Designing a small helical binder for RsfS

The target is RsfS, a ribosomal silencing factor from Gammaproteobacteria. The site spans part of its sheet, a neighbouring loop and a helical stretch near the end of the chain.

The target sequence is: MNSYLRTANNPASHVIETLNDLKAQDVRTLDVSQQSSFTDFMVISTGSSTRHVSAIVDAIVLSAKHRGARVLGVEGQKAAEWVLIDLGDVVVHVMQRTAREFYDLERLWGMGANQQQAV

The starting binder, 65 residues long, is: SEELRKFRRIYYRTYMAFQFLIREMEERGADPEDVEGMWEFLEDFMEEADEAFRELLEEEEEEEQ

Backbone model:
């Protein structure tokens, strides 16, 4: 039972804070709660290198554990070109620029919602 | 629940694997129509998996009465 600050504080906000602290680029948050039963928010960001991506991923995982949030899975961490972190209510993508541009995550998650300037 | 966690792991792994496959097809010069067909397969999978996952969530909630 944690009726008060569970959050209230949108779990995406803590992820975004960590991404900014580690200078991740082009952070975009999508509310996918109407599109997906798996999660509520998808946070997409870019790291400048394999090392930068790995450092960001480690920081997100550590921060989540410190807050008592569960890390349900981490995929792609070995190559660190596109890493997916499943936090339940939030799924985080940390991608090198080439992966970000190639895999076009908005095709599946943001297409048709809002035709604003994509990353 | 452990069953829901396994479902999530399979879902995300399959999603990423399909995208890696589609990239490989494009890198090897596959027919654009075949590439688009694979995107359609992925989209169909994701929709069907979403429905299945929602049903599992509802079953788990009913068991918590």
């Amino acid at each position: 039972m944690n009726s008060y600050l569970r959050t209230a504080n949108n779990p995406a906000s803590h992820v975004i804070e960590t991404l900014n602290d580690l200078k991740a680029q082009d952070v975009r948050t999508l509310d996918v709660s109407q599109q997906s039963s798996f999660t509520d928010f998808m946070v997409i960001s870019t790291g400048s290198s394999t090392r930068h991506v790995s450092a960001i991923v480690d920081a997100i995982v550590l921060s989540a554990k410190h807050r008592g949030a569960r890390v349900l899975g981490v995929e792609g961490q070995k190559a660190a070109e596109w890493v997916l972190i499943d936090l339940g209510d939030v799924v985080v993508h940390v991608m090198q620029r080439t992966a970000r541009e190639f895999y076009d995550l908005e095709r599946l998650w943001g297409m048709g919602a809002n035709q604003q300037q994509a990353v | 629940s452990e069953e829901l966690r396994k479902f999530r792991r399979i879902y995300y792994r399959t999603y990423m694997a399909f995208q890696f496959l589609i990239r490989e097809m494009e890198e090897r010069g596959a027919d654009p129509e075949d590439v688009e067909g694979m995107w359609e397969f992925l989209e169909d999978f994701m929709e069907e998996a979403d429905e299945a996952f929602r049903e599992l969530l509802e079953e788990e909630e009913e068991e918590e009465q």

The binder's first helix runs past target L72, E75 and W82 toward F102 and Y103. Its second helix reaches target L108 and W109, and both meet the loop holding target S37 and F38. All structures and binding outcomes here are computed predictions rather than measurements. Each candidate is compared with the parent sequence, the best design so far. Mutations are always in the binder, and target residues are identified as such.

What does the R8->Y + M16->F candidate mean for binding? Predicted binding is greatly reduced, and no reliable complex emerges. In the parent sequence, R8 forms a salt bridge with target D86, hydrogen-bonds to the backbone of target F38 and G88, and lies against target F38 and L72. M16 rests on target E75, W82 and L84. Tyrosine lacks the charge and phenylalanine is stiffer than methionine, so either could be responsible.

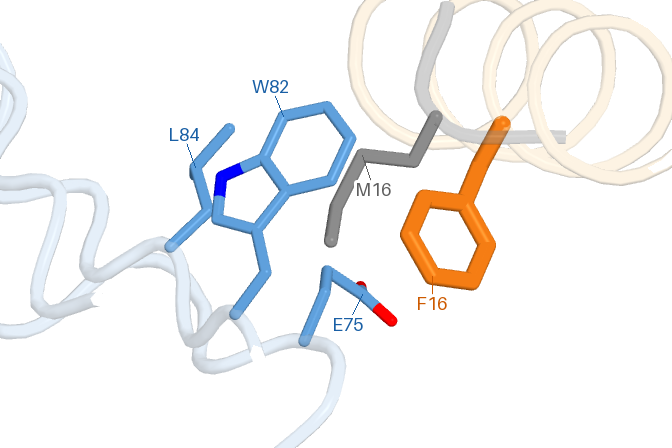
M16->F, laid onto the parent's pose near target E75, W82 and L84, with the old side chain gray, the new one orange and target residues blue. Each close-up shows one of several predicted models, with close polar atoms joined by dashes; the text goes by what most predictions agree on, which may be fewer bonds.

What's the likely effect of F20->L + F53->A? Likely a loss in predicted binding. F20 lies against target W82 and Y103, whereas leucine only grazes Y103. In the second helix, F53 covers target S37 and F38, but alanine reaches only F38. Binder A49 moves against that ring too, apparently without making up for the lost aromatic surface.

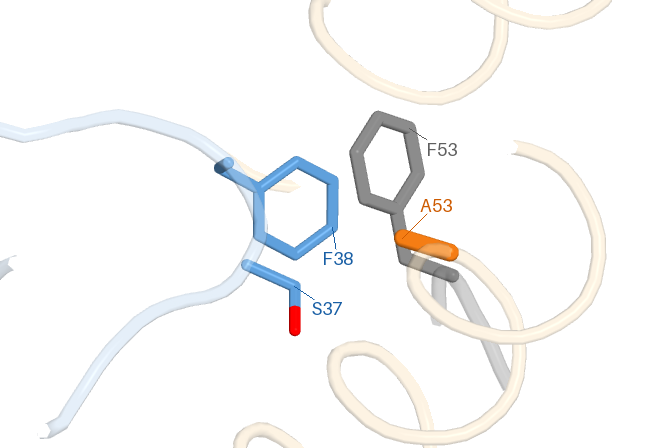
F53->A beside target S37 and F38.

How does L42->E + F53->Y change binding? It leaves predicted binding about as it is, so the parent sequence stays. Neither residue at position 42 holds a lasting contact with the target. Y53 covers target S37 and F38 as phenylalanine does, suggesting that an added hydroxyl is tolerated on this ring.

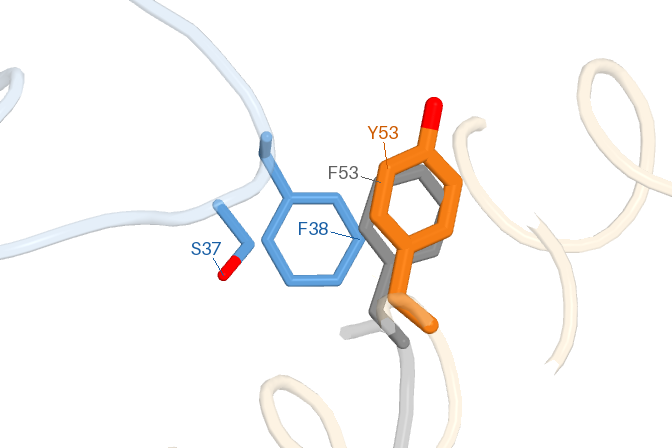
F53->Y beside target S37 and F38.

What is the binding consequence of R8->L + Y11->F + R54->V + L57->D? Sharply reduced predicted binding, with no dependable placement on the target. Leucine cannot supply R8's salt bridge or side-chain hydrogen bonds, nor can valine supply R54's hydrogen bond to target S37. In the parent sequence, Y11 leans on target F38 and L57 only brushes target S37. The polar losses are plausible causes, though none is isolated.

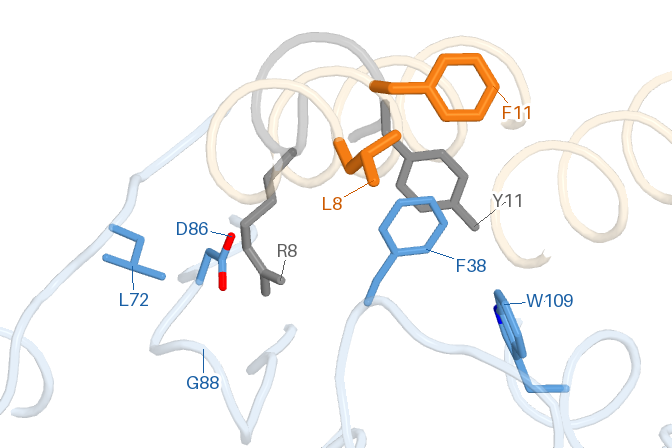
R8->L + Y11->F with target F38, L72, D86, G88 and W109.

What is R8->F + E36->W likely to do? Likely a large loss in modelled binding, again without a trustworthy complex. Binder E36 scarcely reaches target R107, so it has little contact to lose, although tryptophan adds bulk. Suspicion falls more on position 8, where a nonpolar ring cannot pair with target D86.

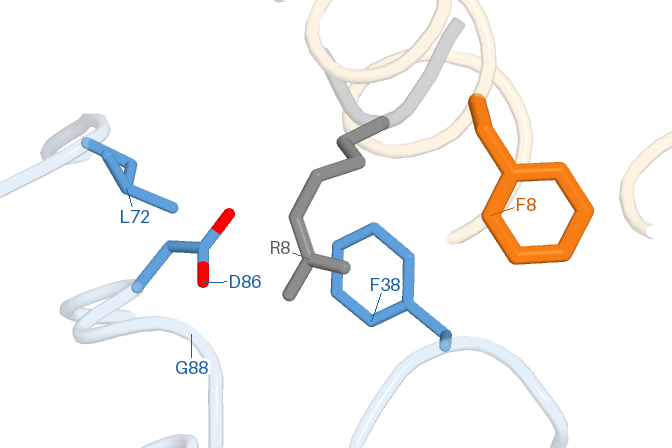
R8->F with target F38, L72, D86 and G88.

What happens to binding with K6->E + Y11->F + R13->A + F53->Y? Predicted binding stays roughly level, and the mutations are not kept. Position 6 remains out of steady contact, while F11 and Y53 preserve the packing on the target's F38 loop. A13 gives up the salt bridge to target E75 and hardly reaches it. That bridge and Y11's hydroxyl both seem dispensable in this combination.

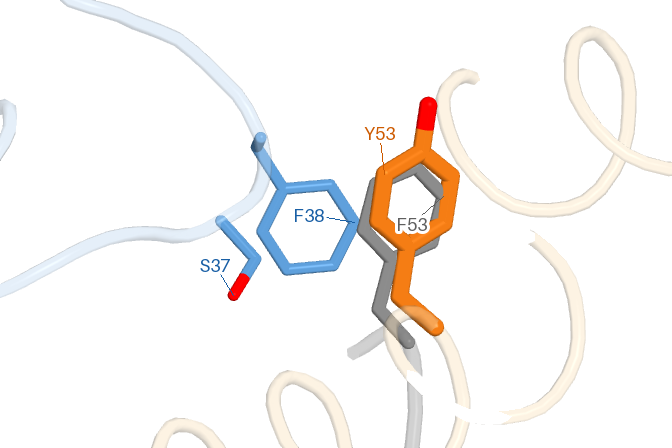
F53->Y next to target S37 and F38.

How would you sum up binding for R5->I + R13->H + R23->F + R54->H? Predicted binding is reduced. I5 still touches target L72 but loses R5's hydrogen bond to its backbone. H13 trades the salt bridge with target E75 for a hydrogen bond, and H54 loses the hydrogen bond to target S37. F23 lies on target F102 and Y103, as arginine does. Several small polar losses may be adding up.

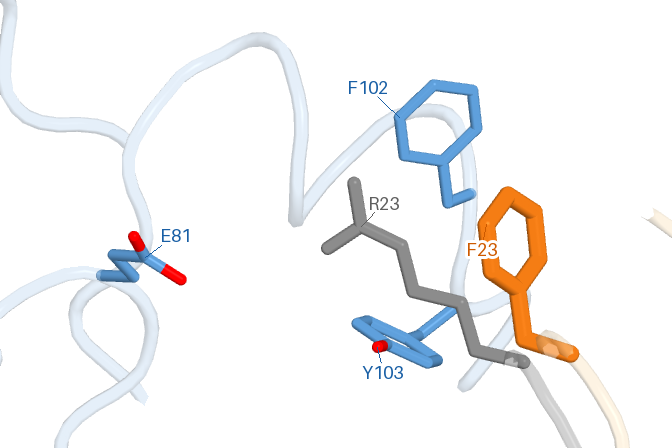
R23->F with target E81, F102 and Y103.

What's the likely effect of Y11->M + F53->L? Likely a drop in predicted binding. M11 still meets target F38, and L53 still meets target S37 and F38, so the list of partners does not explain it. Both mutations remove a flat ring, however, which may fit this loop better than an aliphatic chain.

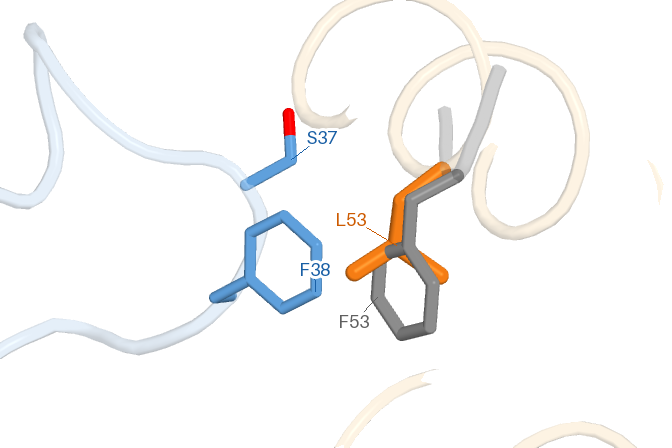
F53->L beside target S37 and F38.

How does E27->R + E60->V change binding? It boosts predicted binding, and this candidate becomes the parent sequence. E27 has no lasting target contact, but R27 lies against target F102, and arginine's flat, charged tip can suit an aromatic face. Binder R23 also gains a hydrogen bond to the backbone of target Y103, despite coming near the positive target R107. Position 60 stays clear of the target, making R27 the likelier contributor, though it is not tested alone.

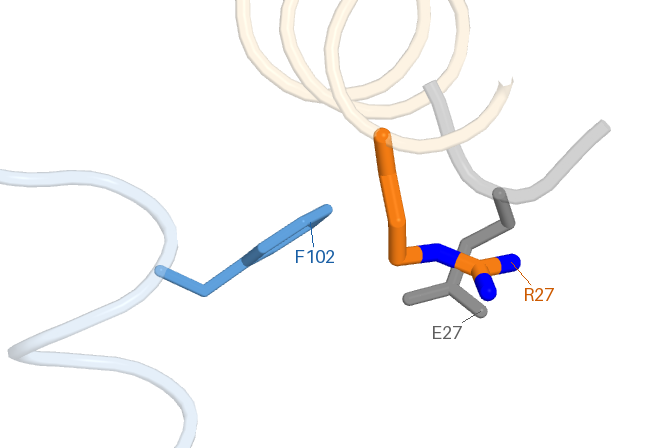
E27->R beside target F102.

What does Q19->R + R23->D + R54->Y + L57->M mean for binding? Predicted binding is heavily reduced. R19 keeps glutamine's contacts with target W82 and Y103 and adds a hydrogen bond to the Y103 backbone. The short D23 still touches target F102 and Y103 but loses its own bond to that backbone. Y54 drops the hydrogen bond to target S37, which position 57 skims before and after. The lost arginines may matter, but the size of the decline is not fully explained.

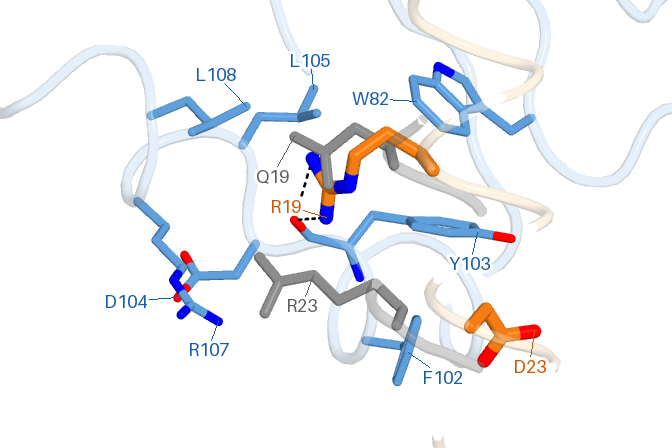
Q19->R + R23->D with target W82, F102, Y103, D104, L105, R107 and L108.

What is the likely result of R27->K + F53->I? Likely a loss in computed binding. K27 still reaches target F102, and I53 still reaches target S37 and F38. Elsewhere, binder R5 and R23 lose their hydrogen bonds to the target backbone. Both mutations keep the general chemistry while giving up a flat group, so shape may be what counts.

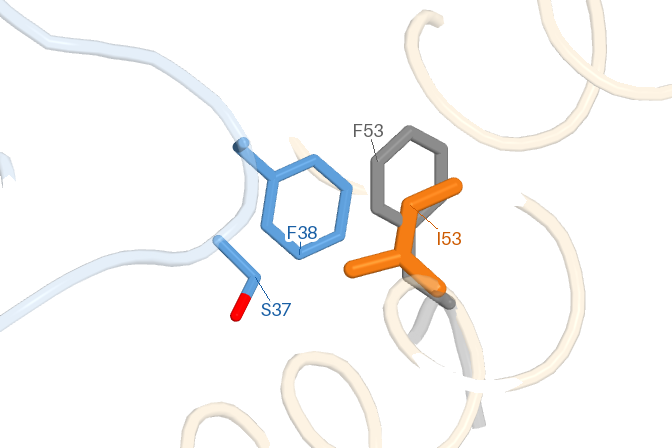
F53->I beside target S37 and F38.

How do M46->L + F53->P alter binding? They severely erode predicted binding. M46 spans target L108 and W109, whereas the shorter leucine meets only W109. P53 keeps target F38 but loses S37. Proline also lacks the backbone hydrogen that a helix needs, so it may distort the second helix as well as remove a ring.

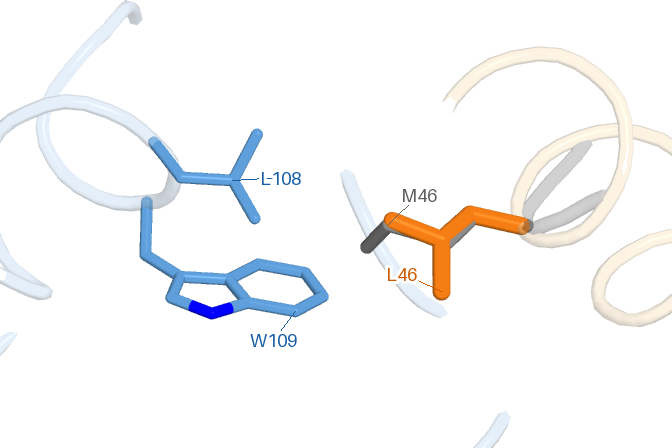
M46->L beside target L108 and W109.

What is the binding consequence of R8->N + E26->L? Greatly reduced predicted binding, with no convincing complex. Binder E26 makes only glancing contact with target R107. Asparagine can hydrogen-bond, but it is short and neutral, which suggests that polarity alone cannot replace R8's reach and charge near target D86.

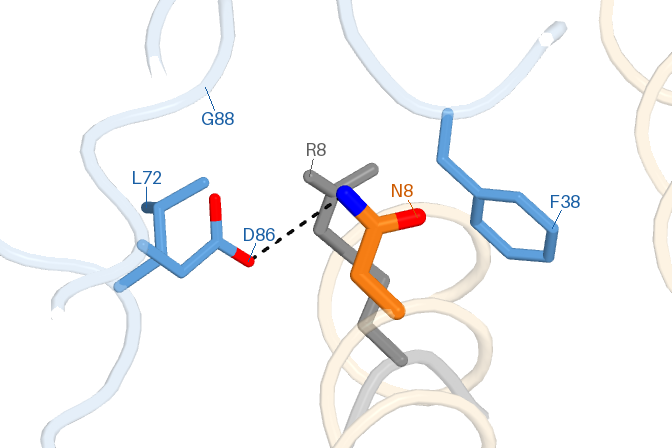
R8->N with target F38, L72, D86 and G88.

What's the likely effect of R13->H + Q19->Y + R27->T + A49->S? Likely weaker modelled binding. Y19 adds packing on target L105 and L108, plus hydrogen bonds to the backbone of target Y103 and D104. Meanwhile, binder R23 loses its bond to Y103, and H13 replaces the salt bridge to target E75 with a hydrogen bond. The smaller T27 still touches target F102, and position 49 remains at the fringe of target F38. Extra contacts at one position do not guarantee a better prediction.

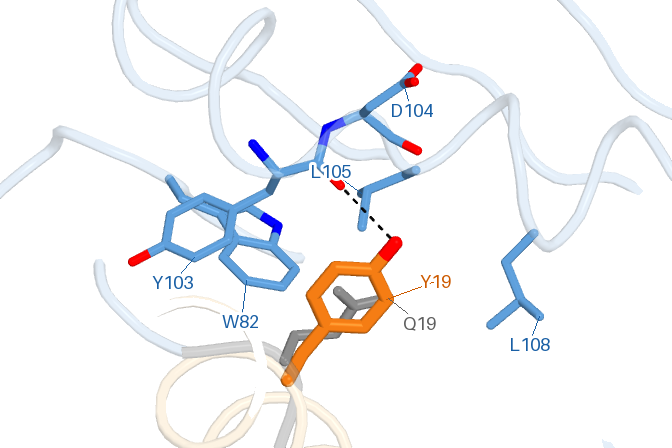
Q19->Y with target W82, Y103, D104, L105 and L108.

How does M46->R + D50->E change binding? It erodes predicted binding badly. E50 preserves aspartate's hydrogen bonds to target S37 and also touches target S36. R46 keeps target W109 but loses L108, and binder Y15 comes away from target W82. Putting a charge into this hydrophobic patch is a plausible cause, though the longer acid may also shift the helix.

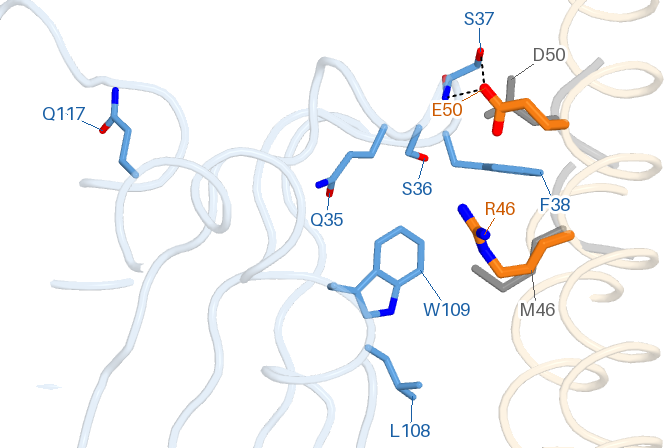
M46->R + D50->E with target Q35, S36, S37, F38, L108, W109 and Q117.

How would you sum up Y11->L + R13->E + R23->H + E26->K? Predicted binding is much reduced. E13 turns the attraction to target E75 into a meeting of like charges, and H23 loses the hydrogen bond to target Y103. L11 still touches target F38, but binder F7 and R8 no longer rest on it. K26 reaches target F102 while binder R27 loses it. Repulsion and looser packing probably both contribute.

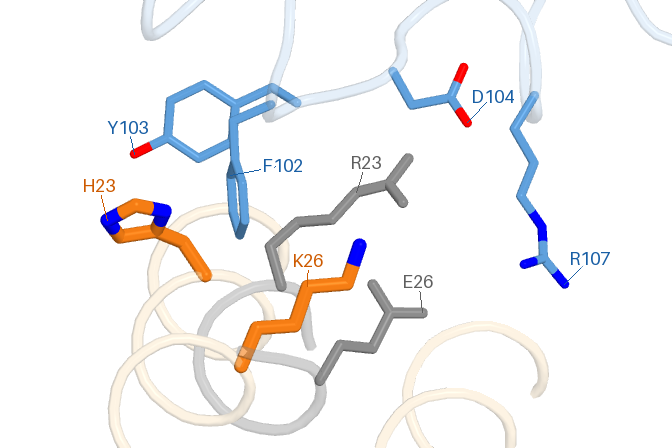
R23->H + E26->K with target F102, Y103, D104 and R107.

What is R8->L + Y15->I likely to do? Likely a steep loss in predicted binding. L8 retains only the packing on target F38, without the salt bridge or backbone hydrogen bonds. Y15 lies among target W82, L108 and W109 and hydrogen-bonds to W109, whereas isoleucine merely rests on W109. Each mutation strips a well-connected position, so the blame cannot be divided.

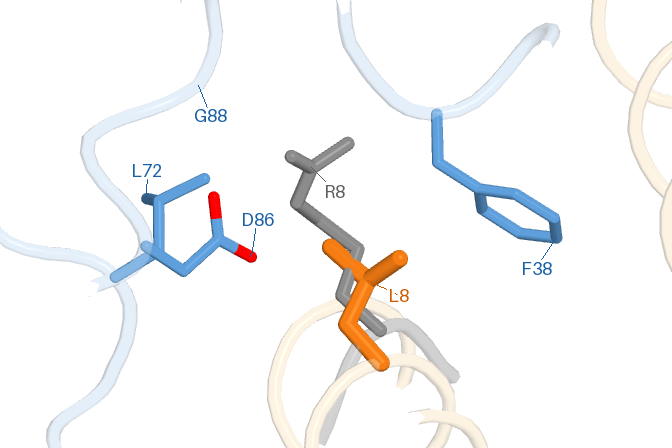
R8->L with target F38, L72, D86 and G88.

What happens to binding with Q19->K + E24->N + D50->E + R54->A? Predicted binding erodes drastically, and the binder finds no reliable placement. In the parent sequence, D50 and R54 both hydrogen-bond to target S37, Q19 lies on target W82 and Y103, and E24 just brushes target F102. Disturbing the S37 bonds or placing a charge at position 19 could explain the result, but there are no dependable new contacts to check.

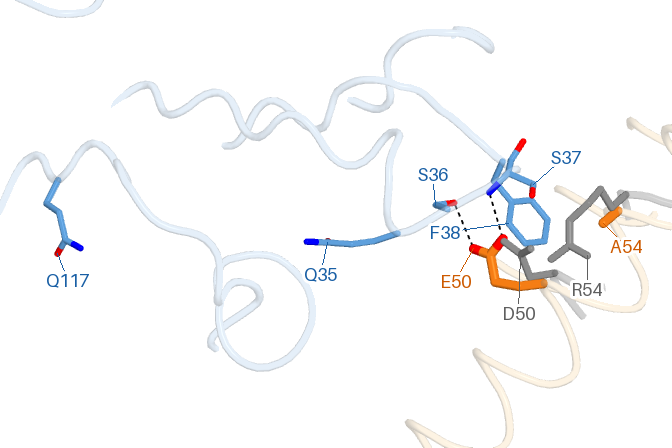
D50->E + R54->A with target Q35, S36, S37, F38 and Q117.

What does Y15->F + F18->L + Q19->L + D31->P mean for binding? Predicted binding is enhanced, and these mutations are kept. F15 gives up the hydrogen bond to target W109 but keeps tyrosine's packing partners and adds target L105. L19 keeps target W82 and Y103 and adds target L108, which binder M46 lets go. Position 18 and loop position 31 make no lasting target contact. A better hydrophobic fit is the natural reading, although effects on the binder's own fold cannot be excluded.

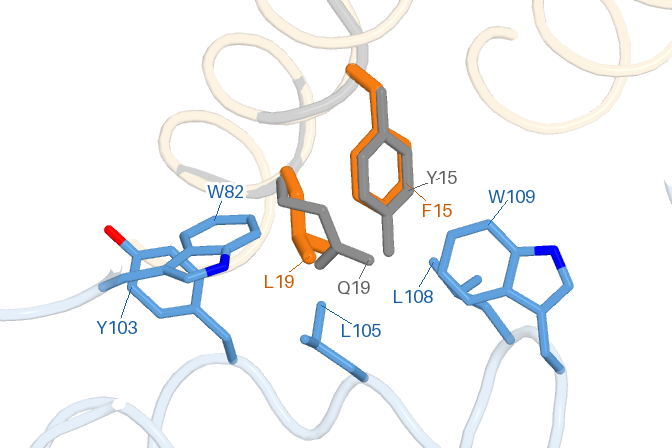
Y15->F + Q19->L with target W82, Y103, L105, L108 and W109.

This candidate is the best overall and is predicted to bind far better than the start, with a confidently modelled interface. It carries Y15->F + F18->L + Q19->L + E27->R + D31->P + E60->V.

Its sequence is: SEELRKFRRIYYRTFMALLFLIREMERRGAPPEDVEGMWEFLEDFMEEADEAFRELLEEVEEEEQ

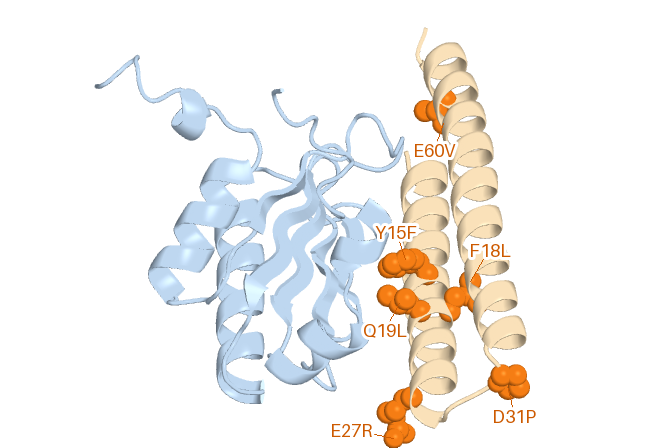
The whole final complex, with the target pale blue, the binder pale orange and side chains that differ from the start as orange spheres.

For this target, the predictions favor a hydrophobic core held between polar anchors. Binder F15 and L19 fill the patch formed by target W82, Y103, L105, L108 and W109, supported by binder M16, F20, W39 and M46, while binder Y12 covers target L84 and V91. Around target F38, they favor rings at binder positions 11 and 53, where either phenylalanine or tyrosine serves.

The clearest polar preference is arginine at binder position 8, reaching target D86 and the nearby backbone. Every candidate replacing it fares far worse in the predictions, though always alongside other mutations. The modelling also favors binder D50 against target S37, and binder R23 and R27 beside target F102. Candidates that replace R54 all decline too, although it holds no steady contact in the final complex.

The predictions argue against an acid facing target E75, a charge at binder position 19 or 46, proline within the second helix, and trading interface rings for aliphatic side chains. Since the mutations come in groups, these preferences remain inferences about each position.